Designing a minibinder against a Xanthomonas DUF3088 domain-containing protein

Target sequence: MSKSPVRDTLFLAETAFAIDGDGPFYCGDCIAIEGLLSLSPSIAEGLDIRRLAFPRPRQALVALLGKPHQSLPVLVLAATAADHPAGSKQAGQCRVIDDEAAIRAYLSQRFAVARQR

Starting binder sequence: QRYPIKRGGLVGFLEFFDFDRNGKYDLAVVADEKGDFFVFAVKNKEKVESDLSEETSKIAEEIILELLAQQ

A model of the two together, with the target as the first chain:
């Protein structure tokens, strides 16, 4: 049974969070991707973006990928995405890119926007 | 939307997802306080995966079906 979303779905941590009353914090890998989204707003028109509460469990990721695959950031590829985007791998019943630099490279290529130098 | 859960030995949260973007839920997840999960396919009305005991999984399924029936 396929669980792939209908559109590419980018999961990020919430922009600011607390851990056991300590904070505020941000996710370093996620902030790099947030920067690209801010620079190239057209990206948000062509994919789903979901910002998740930082603490585990991350129920959206469990639903799509299974319990072992809850890291953030992660891009979950749509069923119709190209067969083997660079940096993609299987996680549960979905294909994902879970390296923040690879996510940014994928977004730059797919949406024809600025690339990291 | 998260729904707090407290029934029998199950304490945690239930969340529904529409990843197909068709206005209907396709998956539901119950997570307990230990981080164990019960995943349910809404359209097929069947368990997909569970780390919970058989008894606790039945409780999770009952709660999911009850909430779906209220819609």
């Amino acid at each position: 049974m396929s669980k792939s979303p209908v559109r590419d779905t980018l999961f990020l941590a919430e922009t600011a969070f607390a851990i056991d009353g300590d904070g505020p914090f941000y996710c370093g890998d996620c902030i790099a991707i947030e920067g690209l989204l801010s620079l190239s707003p057209s990206i948000a028109e062509g994919l789903d973006i979901r910002r998740l509460a930082f603490p585990r469990p991350r129920q959206a990721l469990v639903a799509l990928l299974g319990k072992p695959h809850q890291s953030l950031p992660v891009l979950v590829l749509a069923a119709t995405a190209a067969d083997h985007p660079a940096g993609s791998k299987q996680a549960g019943q979905c294909r994902v890119i879970d390296d923040e630099a690879a996510i940014r490279a994928y977004l730059s290529q797919r949406f024809a926007v600025a690339r990291q130098r | 939307q998260r729904y707090p859960i407290k029934r029998g030995g199950l304490v945690g949260f239930l969340e529904f997802f529409d990843f197909d973007r068709n206005g209907k839920y396709d998956l539901a997840v119950v997570a307990d306080e230990k981080g164990d999960f019960f995943v349910f396919a809404v359209k097929n009305k069947e368990k997909v995966e569970s780390d919970l005991s058989e008894e606790t999984s039945k409780i999770a399924e009952e709660i999911i079906l009850e909430l779906l029936a209220q819609q």

All structures and outcomes here are computed rather than measured, with each effect drawn from a comparison of predicted interfaces.

1. How does the starting binder respond to R21W, in one of its loops? Result: The substitution is disfavored by the calculation. It trades a flexible, positively charged side chain for a bulky aromatic one. Neither version can be placed reliably on the target, so contacts cannot explain the difference. The starting sequence remains the current lead.

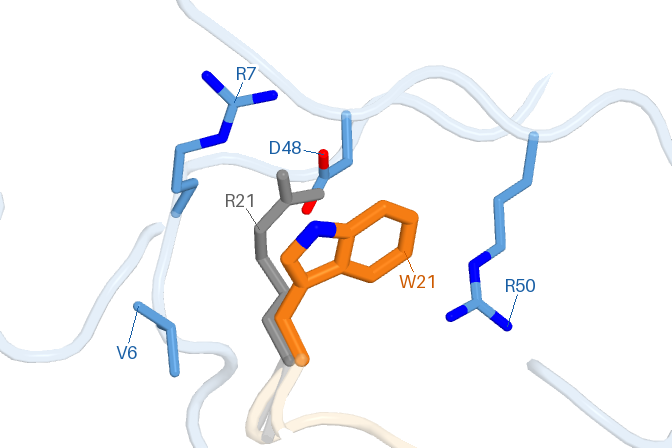
R21W near target V6, R7, D48 and R50, with the old side chain in gray, the new one in orange and target residues in blue. These views use one predicted model apiece and draw its polar contacts as dashes; some don't hold up in repeat predictions, and the text doesn't count them.

2. What follows from F17L/F37I, which puts aliphatic side chains in place of aromatic rings on binder strands 2 and 4? Result: This design is predicted to bind worse. Both positions stay hydrophobic but lose a broad, flat surface. The binder's placement is still uncertain, so no particular contact or substitution can be blamed, and the pair is dropped.

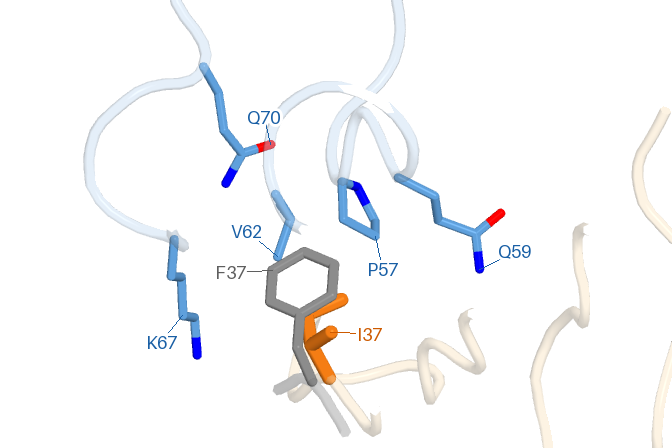
F37I beside target P57, Q59, V62, K67 and Q70.

3. What is the effect of G35D/F37L, both on binder strand 4? Result: The pair is predicted to diminish binding and is set aside. Aspartate adds a negative charge and restricts the backbone more than glycine does, while leucine removes an aromatic ring. Without a dependable model of the complex, their separate roles are unknown.

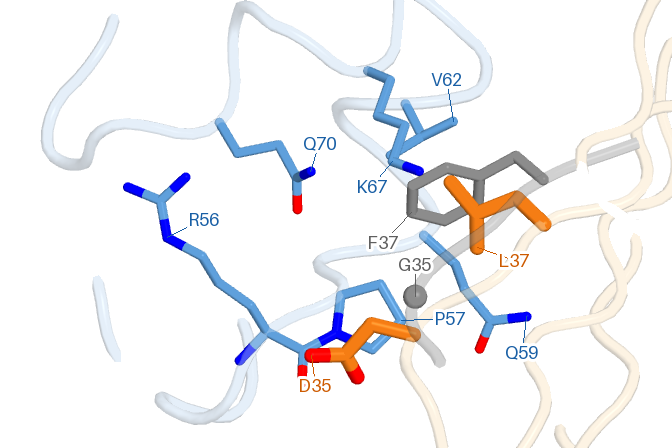
G35D/F37L with target R56, P57, Q59, V62, K67 and Q70.

4. How does D20N/G35D fare, with a loop aspartate neutralized and another aspartate added on strand 4? Result: The calculation favors this design, and it becomes the current lead with both substitutions. The binder now has a well-defined position on the target. Its N20 rests against target V6 and hydrogen bonds to that residue's backbone. Its D35 lies against target P57 and makes a backbone hydrogen bond to target K67. Unlike a charged aspartate, asparagine can donate a hydrogen bond, which may suit the exposed target backbone. G35D did not rescue design 3, but it had a different partner there, so the credit cannot be divided.

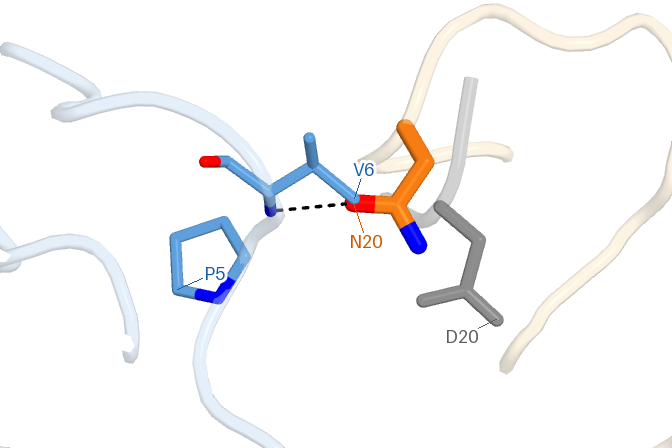
D20N next to target P5 and V6.

5. What does L27A/K43E do, shortening a side chain on strand 3 and reversing a loop charge? Result: It is predicted to boost binding, and both substitutions join the current lead. Binder L27 lay against target K3, A63 and L64, whereas A27 only grazes A63. Binder K43 had no consistent partner, but E43 forms a salt bridge with target K3. Offering that lysine an opposite charge may outweigh the lost packing, or the leucine may have been crowding the site. This design cannot distinguish the two explanations.

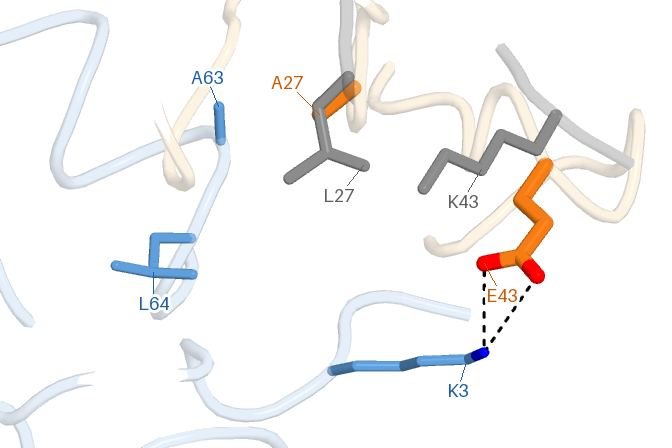
L27A/K43E with target K3, A63 and L64.

6. How does F13E/F17I, on strand 2, compare with the current lead? Result: It is predicted to bind far worse. Binder F13 leaned on target Q59, which E13 hardly reaches. Binder F17 covered target Q59, A60 and A63, and I17 gives up A63. Although binder E15 and V29 now meet target Q59, binder N20 loses its hold on target V6, and the salt bridge from binder E43 to target K3 breaks. The rings may help seat the whole binder on this target helix, though their shares are not separated here.

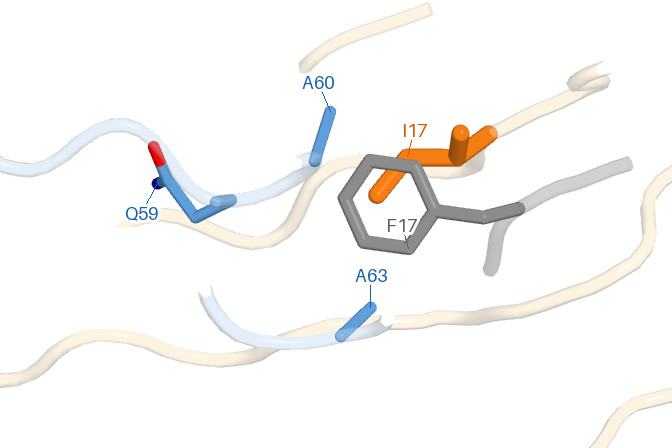
F17I alongside target Q59, A60 and A63.

7. What happens with F37T/V48K, which makes positions on strands 4 and 5 more polar? Result: The calculation strongly disfavors it. Binder F37 spanned target P57, Q59, V62 and K67, while the short T37 reaches only P57 and V62. Binder V39 also parts from target A63. There are gains: binder K48 keeps the contact with target M1 and adds a hydrogen bond to target S2, binder R21 forms a salt bridge with target D48, and binder V29 meets target Q59. These apparently cannot make up for the lost hydrophobic packing.

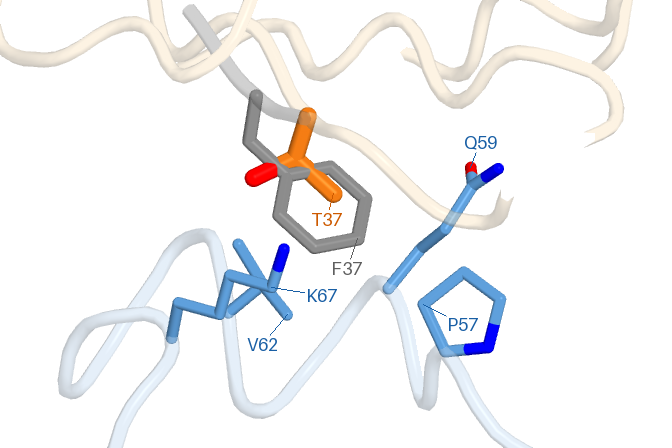
F37T among target P57, Q59, V62 and K67.

8. What comes of V39W, a much larger hydrophobic residue on strand 4? Result: Predicted binding is greatly diminished. Binder V39 sat against target A63, and with tryptophan the complex no longer has a reliable arrangement. An alanine on a helix lets a partner approach closely, so the likely explanation is that the gap has room for valine but not for an indole ring.

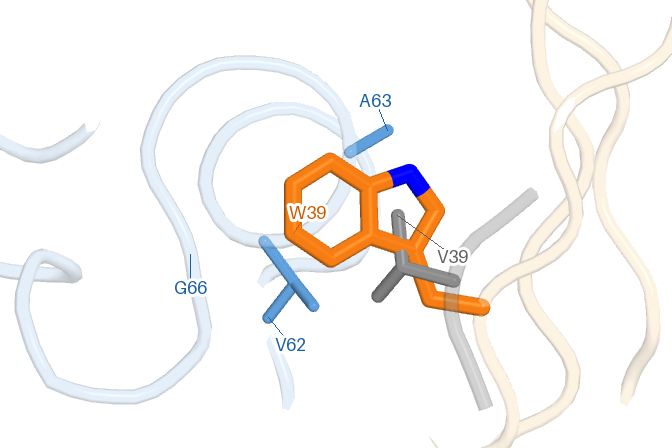
V39W facing target V62, A63 and G66.

9. How does the binder take N20W/R21Q, at adjacent loop positions? Result: This design is strongly disfavored by the calculation. In the current lead, binder N20 hydrogen bonds to the backbone of target V6. Binder R21 does the same with target I49 and lies along target R50 despite their shared positive charge. After the substitutions, the binder's position becomes uncertain. The loop probably serves as a polar anchor, which the added bulk, the loss of arginine or both could disturb.

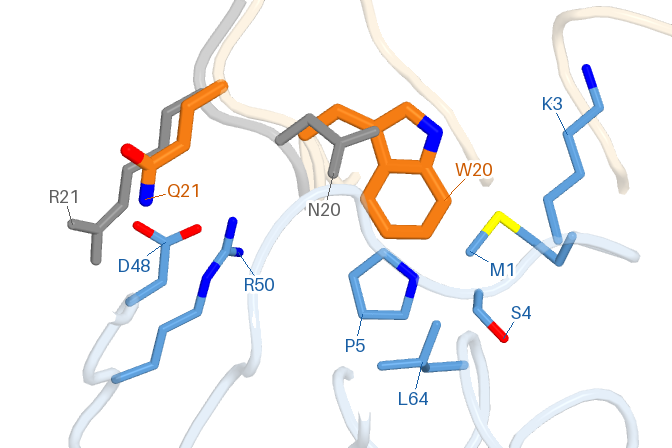
N20W/R21Q with surrounding target residues, including K3, P5, D48, R50 and L64.

10. What does F37T do on its own? Result: The design is predicted to bind much worse. Where binder F37 touched target P57, Q59, V62 and K67, threonine retains only P57. The losses spread, as binder F13, F19 and V39 separate from target Q59, F11 and A63, respectively. New contacts from binder V29 to target Q59 and from binder D51 to target K67 do not compensate. F37T is therefore enough for a large predicted loss without V48K, probably because a small polar side chain cannot fill the ring's place.

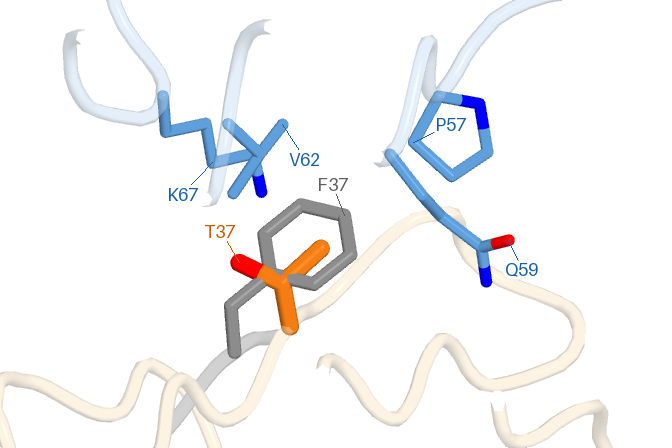
F37T set against target P57, Q59, V62 and K67.

11. What is the effect of A41D, which adds a negative charge to strand 4? Result: This substitution is predicted to boost binding and is carried into the current lead. Binder A41 rested on target M1, while D41 only brushes target M1 and K3, so its own contacts explain little. The clearer change lies elsewhere, in a new salt bridge between binder R21 and target D48. Aspartate may complement the positive charge around the target's amino terminus, or it may shift the binder enough for that bridge to form.

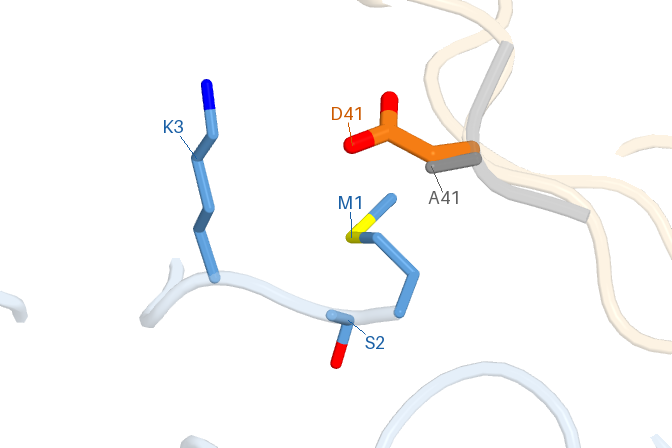
A41D near target M1, S2 and K3.

12. How does F17Y/V48K perform, adding a hydroxyl to the ring on strand 2 and a lysine to strand 5? Result: The calculation disfavors the pair. Binder Y17 keeps the contacts with target Q59, A60 and A63 and adds a hydrogen bond to the A60 backbone. Binder position 48 merely exchanges a glancing contact with target S2 for one with target Q93. These contacts do not explain the loss. Taking the hydroxyl out of water might cost more than its new bond returns, but the lysine could also be responsible.

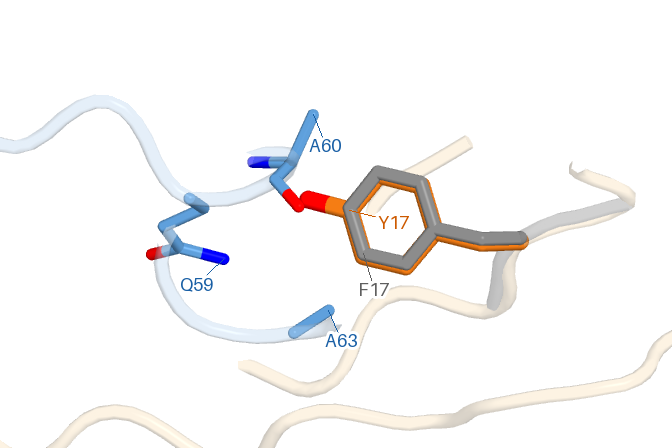
F17Y beside target Q59, A60 and A63.

13. What does F37T/V48K do now that the current lead carries A41D? Result: Again it is predicted to bind far worse. Binder T37 still meets target P57 and V62 but loses K67, and binder K48 only skims target M1 and A63. The anchoring loop also loosens. Binder F19 leaves target F11 and trades its backbone hydrogen bond to target R50 for simple packing, while binder N20 loses its hydrogen bond to target V6. Together with design 10, this suggests that F37 helps keep distant parts of the interface aligned.

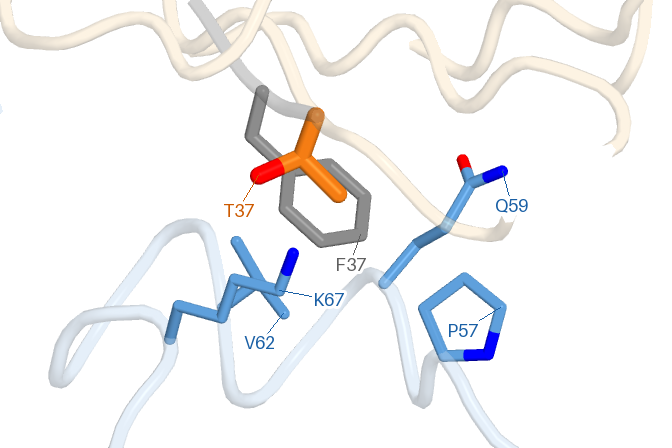
F37T with neighboring target residues P57, Q59, V62 and K67.

14. How does F17L fare as a single substitution? Result: It sharply diminishes predicted binding. Binder F17 stretched across target Q59, A60 and A63, but leucine touches only A60, and binder F19 loses contact with target F11. Hydrophobic character alone seems insufficient here. A flat ring can cover the shallow surface formed by the helix's alanines in a way that a branched aliphatic side chain apparently cannot.

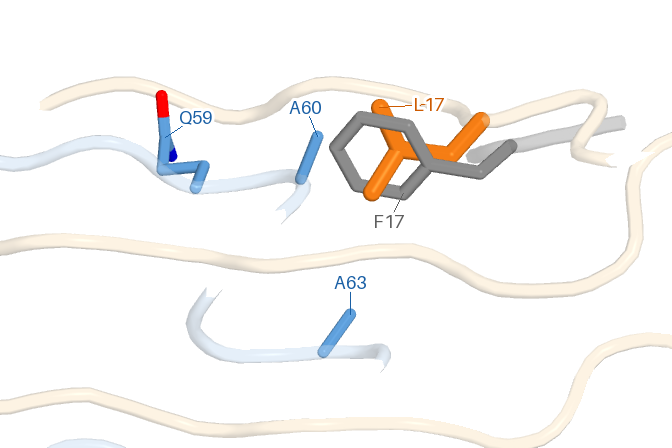
F17L next to target Q59, A60 and A63.

15. What follows from D26P/F37I, on strands 3 and 4? Result: The design is predicted to bind worse. Binder D26 had only a faint contact with target M1, and proline has no consistent partner. Binder I37 keeps target P57 and V62 but not K67. The salt bridge from binder D36 to target K67 also disappears, as do the contacts of binder F19 with target F11 and binder V39 with target A63. Isoleucine may be too short to stand in for the ring, although proline, which lacks a backbone NH, could also disturb the binder's sheet.

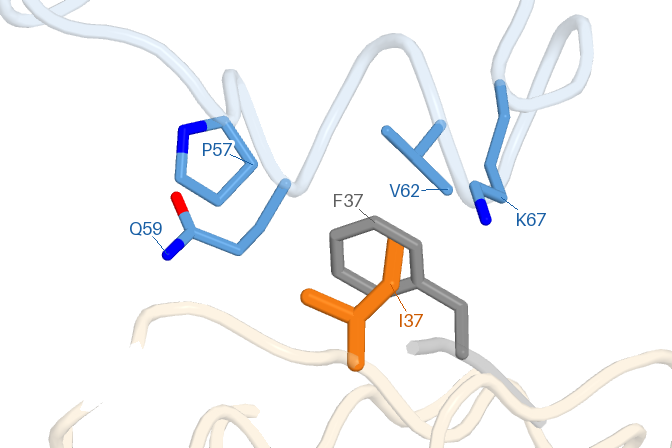
F37I among target P57, Q59, V62 and K67.

16. What happens when N20F places an aromatic ring in the loop, with R21 left intact? Result: The calculation strongly disfavors it. Binder N20 fitted against target V6 and hydrogen bonded to its backbone, whereas the F20 design has no trustworthy docked position. The phenylalanine side chain cannot make that bond and needs more room. Designs with aspartate or tryptophan here also lacked a clear placement, which points to a preference for a small, neutral hydrogen bond donor.

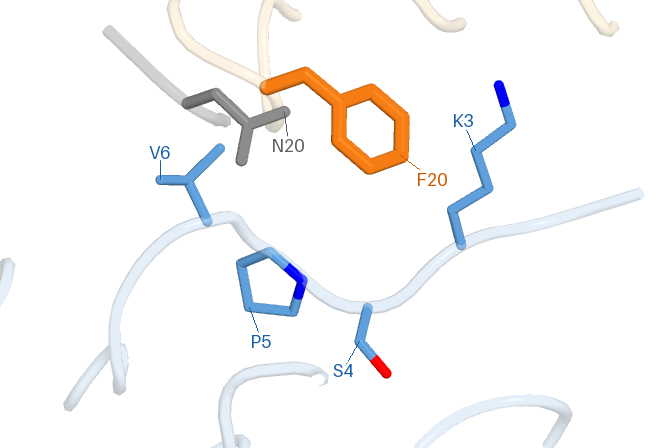
N20F near target K3, S4, P5 and V6.

17. How does F19W/R21V, in the same loop, compare with the current lead? Result: Binding is predicted to be far worse. Binder F19 nestled among target F11, A60, A63 and L64, with a backbone hydrogen bond to target R50. Binder R21 paired with target D48 and hydrogen bonded to the backbone of target I49. The new design cannot be positioned with confidence. Tryptophan may overfill the hydrophobic pocket, and valine has neither the reach nor the charge of arginine, so either could account for the loss.

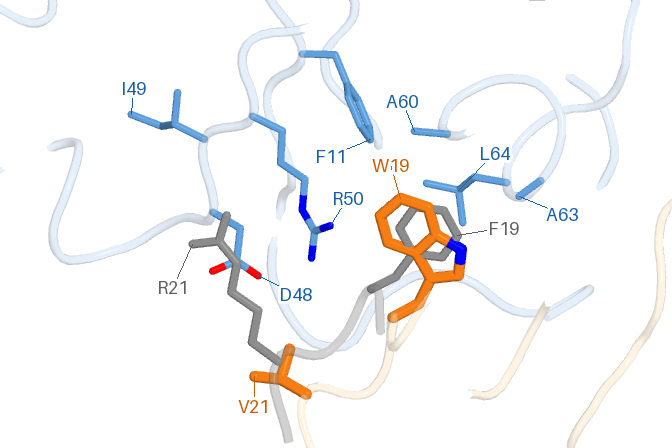
F19W/R21V with target F11, D48, I49, R50, A60, A63 and L64.

18. What does N44W do, putting a large aromatic residue in the loop after strand 4? Result: It is predicted to diminish binding and is not kept. Binder N44 had no lasting contact with the target. W44 gains one with target M1, but the salt bridge between binder R21 and target D48 is lost. Touching a probably mobile chain end may be a poor exchange for that charge pair.

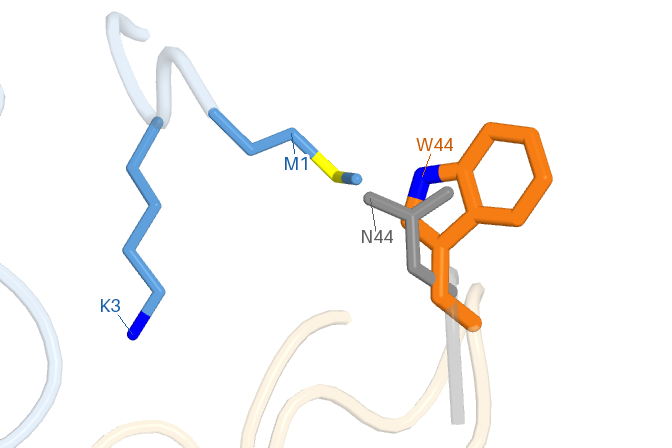
N44W beside target M1 and K3.

The best design overall is design 11, which carries D20N/L27A/G35D/A41D/K43E. It is predicted to bind far better than the starting binder, and its interface is modelled with confidence.

Its sequence is: QRYPIKRGGLVGFLEFFDFNRNGKYDAAVVADEKDDFFVFDVENKEKVESDLSEETSKIAEEIILELLAQQ

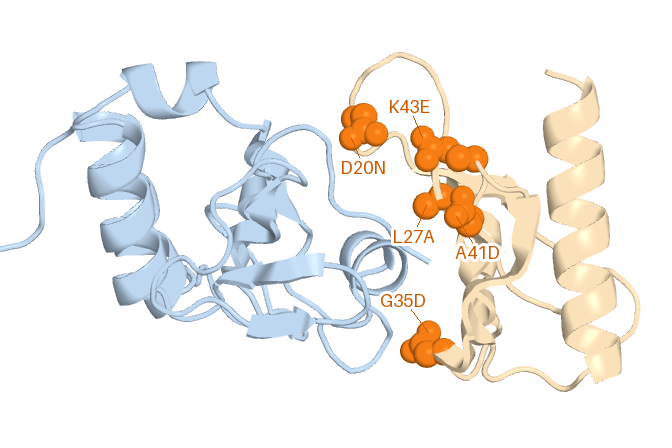
The whole final complex, with the target in pale blue, the binder in pale orange and the side chains that differ from the start as orange spheres.

Against this target, the predictions favor a binder that lays phenylalanines over the surface running from target P57 to K67. Binder F17 covers target Q59, A60 and A63, and binder F37 covers target P57, V62 and K67. These rings have the clearest support, since F17L and F37T each cause a large predicted loss alone. Binder F19 sits between target F11 and the helix, and binder F13 rests on target Q59, though both were changed only alongside other residues. Opposite target A63, binder position 39 is best left as a compact valine.

Around this core, the predictions favor specific polar partners: asparagine at binder position 20 for the backbone of target V6, and arginine at 21 for target D48 and the backbone of I49. Binder D18 and F19 add backbone hydrogen bonds to target R50. Acidic residues suit the edges, where binder D36 and D51 form salt bridges with target K67. Near target K3, A41D is favored alone and K43E together with L27A, while G35D, beside target P57, is favored together with D20N.

The calculations argue against replacing the core rings with smaller or polar side chains, and against adding bulky aromatics at binder positions 20 and 39. An extra contact is not enough reason to keep a substitution, since the designs with Y17 and W44 each gain one and are still predicted to bind worse.